# Antibody Fv design against a CsbD family protein

The target is a CsbD family protein from Betaproteobacteria.

Target sequence: MNWDIVEGNWEQFKGKVKGQWRSLTEEHLVVIAGKRVELAGIIQETYGTTREEAEAQIRRFEDRNKDYRP

Starting Fv, with VH and VL each numbered sequentially: VH: QVQLKESGPGLVAPSQSLSITCTVSGFSLTIYNVNWVRQPPEKGLEWLGMIWSDGSTSYNSALKSRLSITKDNSKSQVFLKMNSLQTDDTARYYCAMATYYNTIYYWGQGTLVTVSA VL: NIMMTQSPSSLAVSAGEKVTMSCKSSQSVRRSGSVLNFLAWYQQKPGQSPKLLIYWGFVRHSGVPDRFTGSGSGTDFTLTINSVQTEDLAVYYCHQSYSGSTFGGGTKLEIK

Predicted complex (target, then binder):
Amino acid sequence: MNWDIVEGNWEQFKGKVKGQWRSLTEEHLVVIAGKRVELAGIIQETYGTTREEAEAQIRRFEDRNKDYRP
Amino acid sequence: QVQLKESGPGLVAPSQSLSITCTVSGFSLTIYNVNWVRQPPEKGLEWLGMIWSDGSTSYNSALKSRLSITKDNSKSQVFLKMNSLQTDDTARYYCAMATYYNTIYYWGQGTLVTVSA
Amino acid sequence: NIMMTQSPSSLAVSAGEKVTMSCKSSQSVRRSGSVLNFLAWYQQKPGQSPKLLIYWGFVRHSGVPDRFTGSGSGTDFTLTINSVQTEDLAVYYCHQSYSGSTFGGGTKLEIK
């Protein structure tokens, strides 16, 4: 999965992120803006997890979306 | 319920050291950060420093030589030590929970420390 | 060190009026390559601990009334109270957490 492509197509892609992490608000999605590092931090903040667990969740999400094309 | 409770000495003589214990509940010190902030009577908020979830620390550069922040994750306690107190160190001292981005979400009630001979 | 300057230092308004207060930082508090601003607003009512109102420049904390709005980016931030209520009597502090942590000097809001 290519995060540069996700960032460039964020308005189309953000629904997949919200579907995976249902506690995220529209305001959180604005801040994430298709950037992996922000997603990791916001998962930690919103779900109260370690960085390691947030990264693991993102890696599983990346694998499920490895074929994403805009 | 997130709670933070400061316990300090109340009255301290000049040139002595201050020790305050912050006891927390409702969150893990291994995930969230804790900040120390003070407020002199009738004055604004002054950040003193913080301890990150990983145990690293950051201090207000003007006060760094007098400050030490430590914690015990298993006891849910954060400790502030401040050396060489003077009368202008009289303030209400707060501990406060912060998130990953260091936004402060919850504050303790604060404890008043008076520095007087 | 990032300095935080709030203005005005105090103001008095009648209930129902709109209030705007300013917070300016000496350096950008926006993360490079991001829309994230490390800027928060706190309300401190007389005799109480501060309470979070707004974070990341614009996001309302849970339970904060809609009349409170945060805006701005980089170095210039604004807190707006669209229709002031009597319970809004407080000192309002801005806070940066981009590099270390710094509070502004506060804006005291009084209700006539």

All structures and binding effects here are computed rather than measured, so they may be mistaken.

## Round 1

The first swap is R to H at position 60 of VL, in CDR-L2, where the arginine only grazes target E27. Predicted binding is improved, and this design becomes the parent.

VL H60 hydrogen-bonds to target E27 through both backbone and side chain, and VL R31 settles against target E38. The compact ring probably fits the distance to E27 better than the long arginine does.

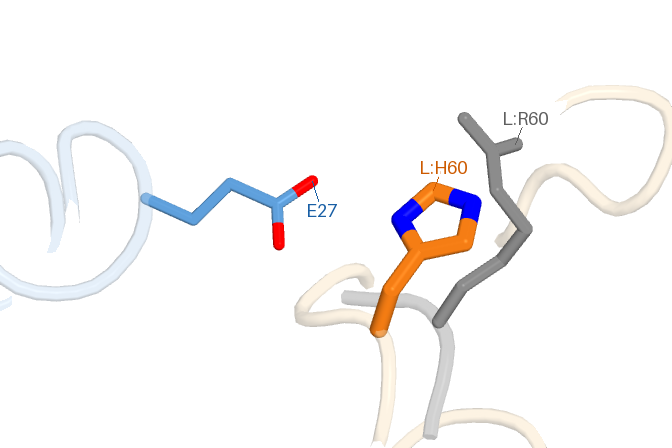
R to H at VL position 60 beside target E27, with the old side chain gray, the new one orange and the target blue. Here and below, any dashes link polar atoms that lie close in one sampled model; the text goes by what most predictions agree on, which may be fewer bonds.

## Round 2

VH takes I to S at position 31 and Y to R at 105, while VL takes G to A at 33 and V to R at 59. The old residues meet target G48, E45, K35 (faintly) and E27, respectively. Carrying these swaps, the binder forms a far weaker predicted interaction than the parent, which stays.

No reliable binding arrangement emerges, so the loss cannot be traced to one swap.

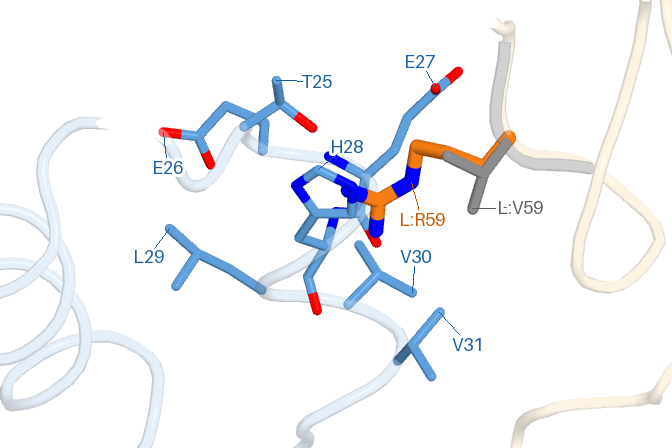
V to R at VL position 59, overlaid on the parent's pose near target E27, H28 and V31.

## Round 3

The swap is F to L at position 58 of VL, whose CDR-L2 ring rests on target E27, V30 and V31. The model says this weakens the interface, so the parent is kept.

Leucine retains target E27 and V31 but misses V30. Elsewhere, VL L36 gains contact with target E38, and VH Y100 loses its backbone hydrogen bond to target E45. The smaller side chain likely covers the valine patch less fully.

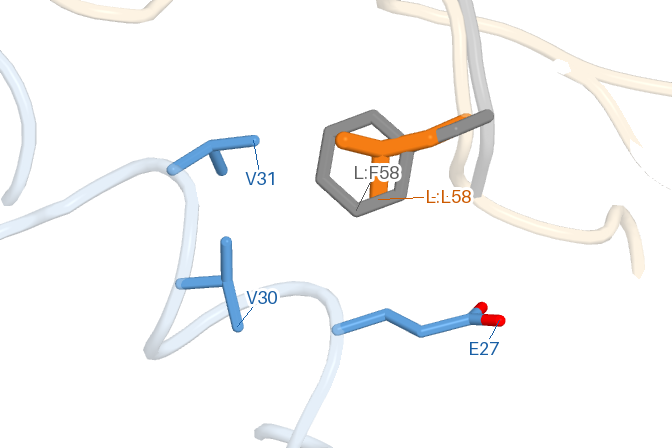
F to L at VL position 58, with target E27, V30 and V31.

## Round 4

VH takes Y to K at position 100, in CDR-H3. The tyrosine lies against target G41 and Q44 and makes a backbone hydrogen bond to E45. Predicted binding moves sharply downward, and the swap is dropped.

The model cannot place this variant with confidence. A flexible, charged lysine may be poorly suited to a site near target R51.

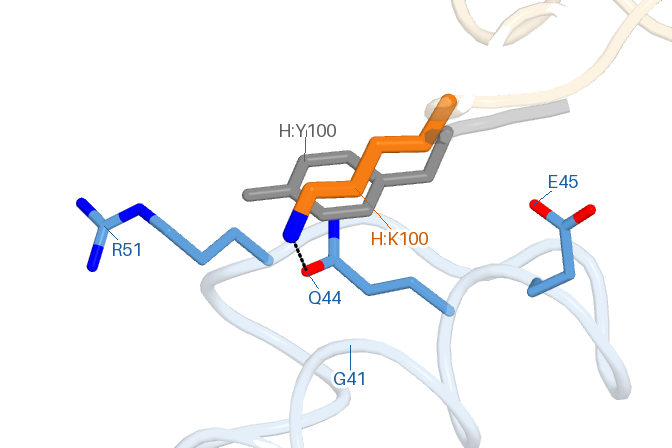
Y to K at VH position 100, with target G41, Q44, E45 and R51.

## Round 5

The same tyrosine, touching target G41, Q44 and E45, now changes from Y to E at position 100 of VH. Modelled binding is severely impaired, and the parent stands.

Glutamate hydrogen-bonds to target Q44 and forms a salt bridge with R51, attractive contacts that do not explain the drop. Since both charges fare badly, the cost of partly burying a charge here may outweigh any pairing.

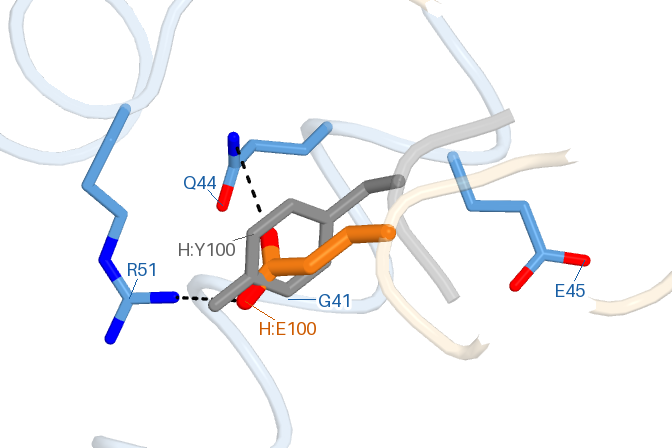
Y to E at VH position 100, with target G41, Q44, E45 and R51.

## Round 6

VH takes Y to P at position 100 and Y to F at 101, tyrosines that together cover target G41, Q44 and E45. VL takes L to M at 36, which touches target V31, and Y to P at framework position 55, which hydrogen-bonds to target H28. The predicted interaction is much weaker than the parent's, and none of the swaps is kept.

The binding geometry is uncertain. The prolines could distort the backbone, but their effect is not isolated.

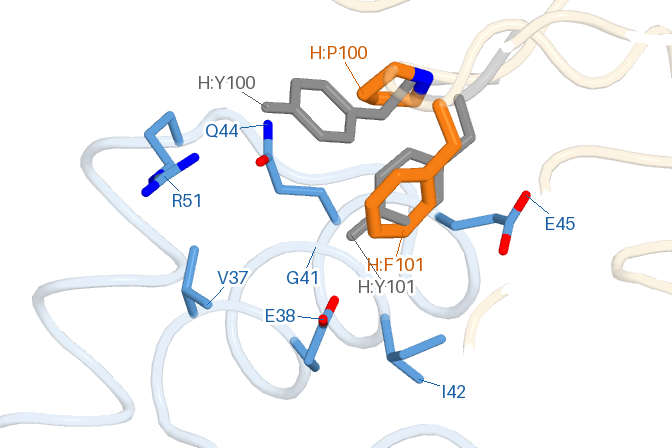
Y to P at VH position 100 and Y to F at 101, near target E38, G41, Q44 and E45.

## Round 7

The swap is F to H at position 58 of VL, replacing the ring over target E27, V30 and V31. The model says this greatly weakens the interface, so the parent remains.

Histidine hydrogen-bonds to target E27 but leaves both valines. Although VL V35 picks up target V30, VL S34, Y55 and H60 each lose a hydrogen bond. Together with round 3, this suggests that the site prefers a large hydrophobic group and tolerates a smaller one better than a polar one.

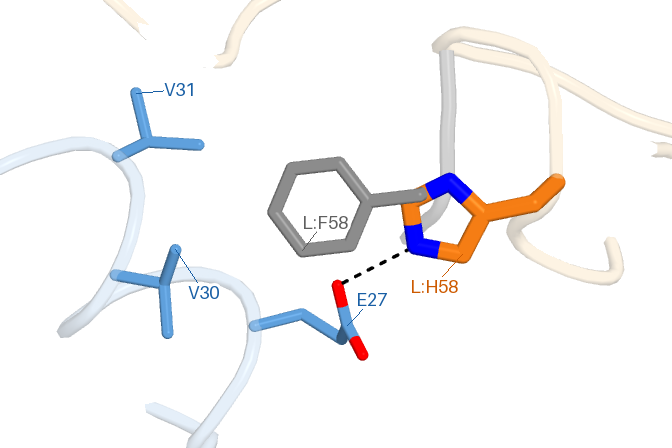
F to H at VL position 58, with target E27, V30 and V31.

## Round 8

VL takes R to D at position 31, V to Y at 35, W to L at 56 and H to N at 60. On the target, the arginine pairs with E38, the valine touches V31, the tryptophan spans H28, V31, I42 and E45, and the histidine bonds to E27. The direction of predicted binding is steeply downward, and the parent is unchanged.

No dependable complex is modelled. Aspartate might repel target E38, though any of the swaps could contribute.

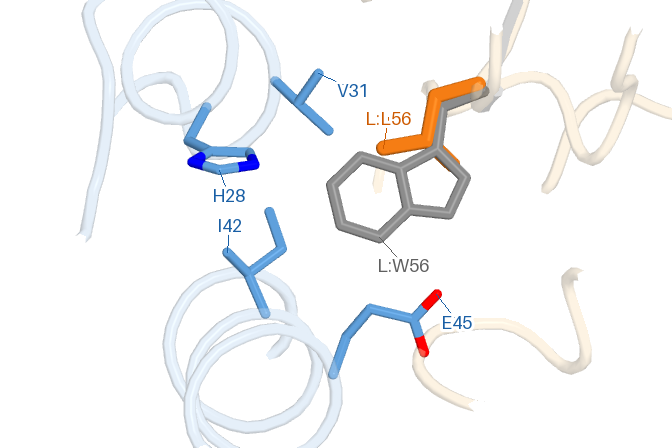
W to L at VL position 56, overlaid on the parent's pose with target H28, V31, I42 and E45.

## Round 9

VH takes Y to R at position 32, T to A at 99 and Y to R at 105, and VL takes F to Q at 58. VH Y32 touches target G48, VH T99 and Y105 hydrogen-bond to target E45, and VL F58 covers target E27, V30 and V31. Computed binding is heavily impaired, and the set is discarded.

The variant's placement is too uncertain to read contacts. Removing the threonine hydroxyl and putting a polar group over the valines are plausible costs.

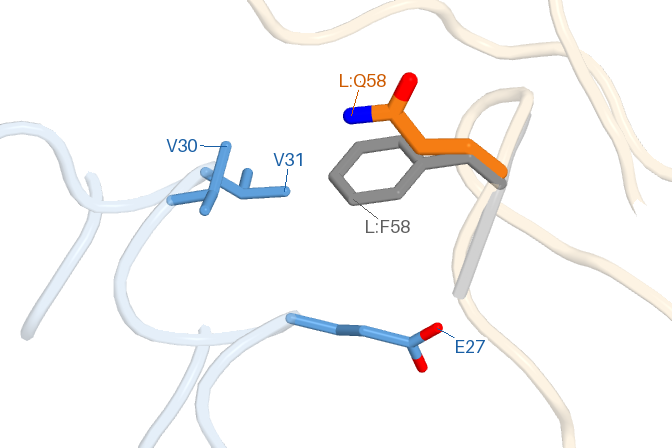
F to Q at VL position 58, with target E27, V30 and V31.

## Round 10

VH takes Y to Q at position 100 and Y to R at 105, both in CDR-H3. Both old residues hydrogen-bond to target E45, and the first also contacts G41 and Q44. Carrying the pair, the binder forms a stronger predicted interaction and becomes the parent.

VH Q100 keeps the backbone bond to target E45, and VH R105 bonds to that glutamate's backbone. VL V35 gains target V30, while VH T99 loses its packing against E45. Arginine may suit the acidic surroundings while glutamine keeps position 100 neutral, but neither is tested alone.

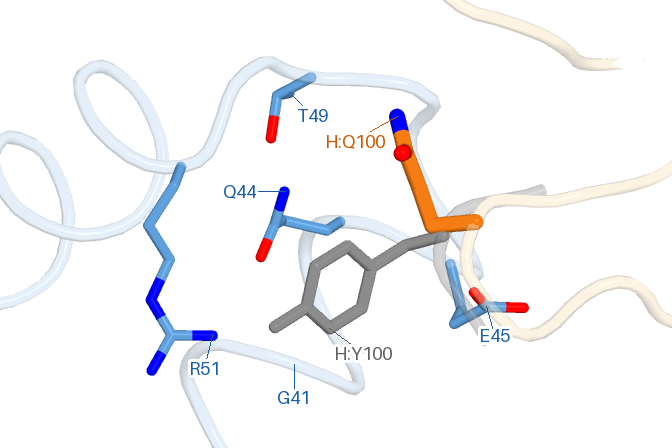
Y to Q at VH position 100, near target G41, Q44, E45 and R51.

## Round 11

The swap is V to L at position 35 of VL, in CDR-L1, where valine touches target V30 and V31. The model says this strengthens the interface, and the swap is carried forward.

Leucine keeps only target V30, so the contacts do not explain the gain. Its extra reach may fit the edge of the hydrophobic patch better.

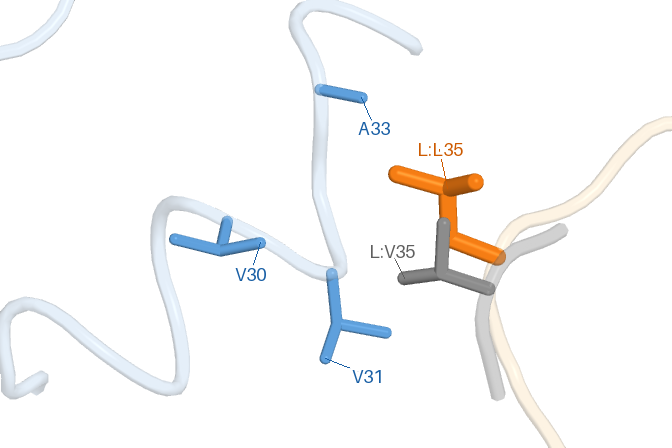
V to L at VL position 35, with target V30, V31 and A33.

## Round 12

VH takes T to F at position 103, which just brushes target E45. VL takes L to A at 36, W to L at 56 and F to L at 58. On the target, the old leucine touches V31, the tryptophan H28, I42 and E45, and the phenylalanine E27, V30 and V31. Predicted binding moves upward, giving a new parent.

VL A36 meets target E38, VL L56 meets V31 and I42, and VL L58 meets E27 and V31. VH F103 makes no lasting contact. VH Y101 gains target I42 and a hydrogen bond to E38, and VH R105 forms a salt bridge with E45, although VH Q100 and Y101 lose their backbone bonds to it. Smaller VL side chains may let CDR-H3 reseat, which could offset the cost seen for VL L58 in round 3.

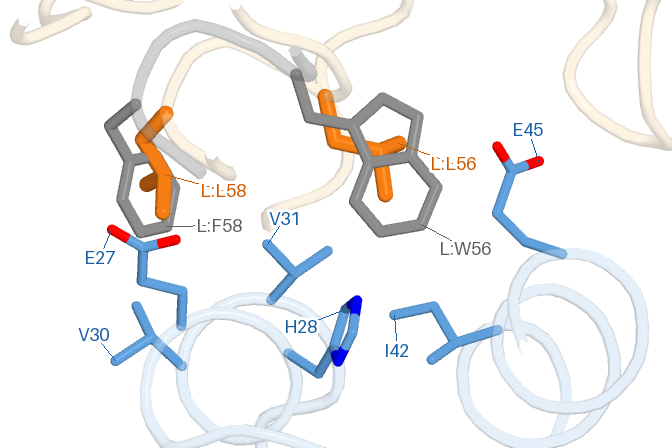
W to L at VL position 56 and F to L at 58, near target E27, V31, I42 and E45.

## Round 13

VL reverts A to L at position 36 and L to W at 56. In the parent, the first touches target E38 and the second V31 and I42. Predicted binding is greatly impaired, and the parent holds.

VL L36 contacts target V31 and E38, while VL W56 contacts I42 and hydrogen-bonds to E45. VH Y101 loses its E38 bond and I42 contact, and VL R31 leaves target V37. The added bulk may crowd the neighbouring loops.

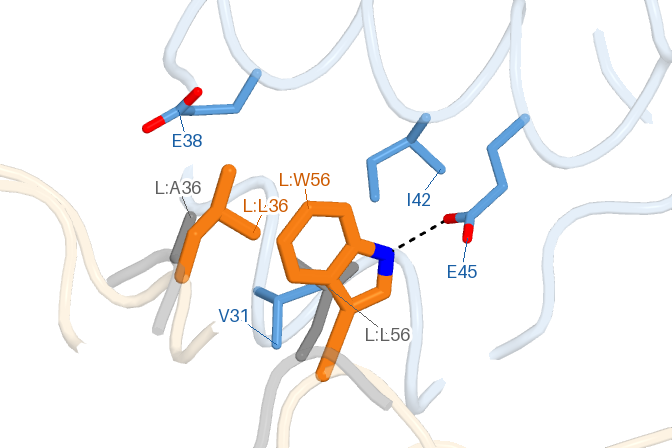
A to L at VL position 36 and L to W at 56, with target V31, E38, I42 and E45.

## Round 14

The swap is Y to R at position 32 of VH, in CDR-H1, where tyrosine skims target G48. The modelled interaction is weaker than the parent's, so tyrosine stays.

Arginine gains a hydrogen bond to the backbone of target Q44, which does not account for the decline. The aromatic ring may help support the loop.

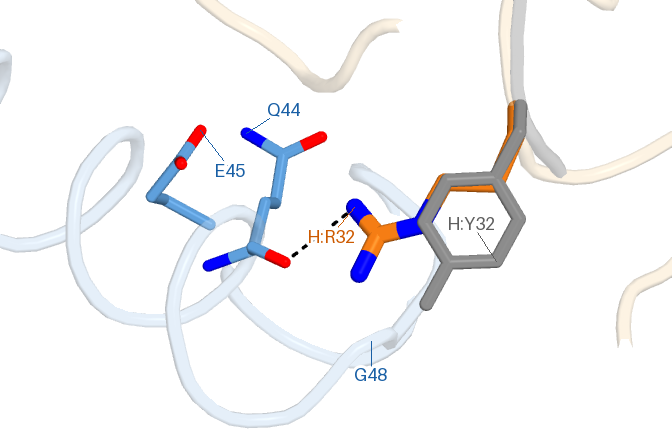
Y to R at VH position 32, with target Q44, E45 and G48.

## Round 15

VL takes L to W at position 56 alone, where leucine sits against target V31 and I42. The model says this leaves the interface about as strong as before, and the parent is retained.

Tryptophan keeps both contacts and hydrogen-bonds to target E45, while VH Q100 gains bonds to target G41 and Q44. In exchange, VH Y101 loses its E38 bond and I42 contact, and VH R105 loses its salt bridge. These changes appear to cancel. Round 13 differs only by leucine at VL 36, which points to that residue as the liability, at least alongside tryptophan.

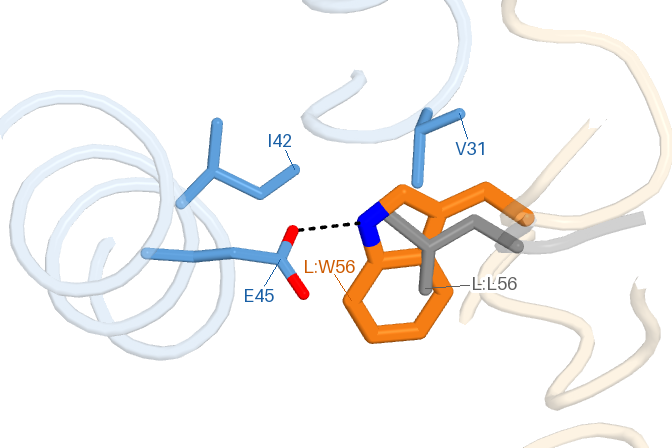
L to W at VL position 56, with target V31, I42 and E45.

## Final design

The best design comes from round 12 and is predicted to bind far better than the start, with a confidently modelled interface. It carries VH Q100, F103 and R105, and VL L35, A36, L56, L58 and H60.

Final sequence: VH: QVQLKESGPGLVAPSQSLSITCTVSGFSLTIYNVNWVRQPPEKGLEWLGMIWSDGSTSYNSALKSRLSITKDNSKSQVFLKMNSLQTDDTARYYCAMATQYNFIRYWGQGTLVTVSA VL: NIMMTQSPSSLAVSAGEKVTMSCKSSQSVRRSGSLANFLAWYQQKPGQSPKLLIYLGLVHHSGVPDRFTGSGSGTDFTLTINSVQTEDLAVYYCHQSYSGSTFGGGTKLEIK

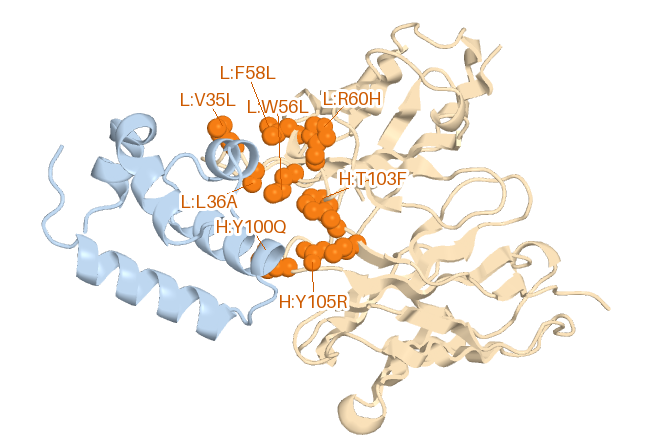
The final complex, with the target pale blue, the binder pale orange and side chains that differ from the start as orange spheres.

## What the target wants

The predictions favor polar partners for the target's glutamates. Target E27 pairs with VL H60, target E38 with VL R31, VL S34 and VH Y101, and target E45 with VH T99 and R105.

Around target V30, V31, A33 and I42, they favor hydrophobic side chains: leucine at VL 35, leucine or tryptophan at VL 56, and a nonpolar residue at VL 58, where phenylalanine beats leucine in the single swap. VL 36 appears best kept small, and VH 100 neutral.

They argue against a charge at VH 100, arginine at VH 32, a polar residue at VL 58, and combined bulk at VL 36 and 56.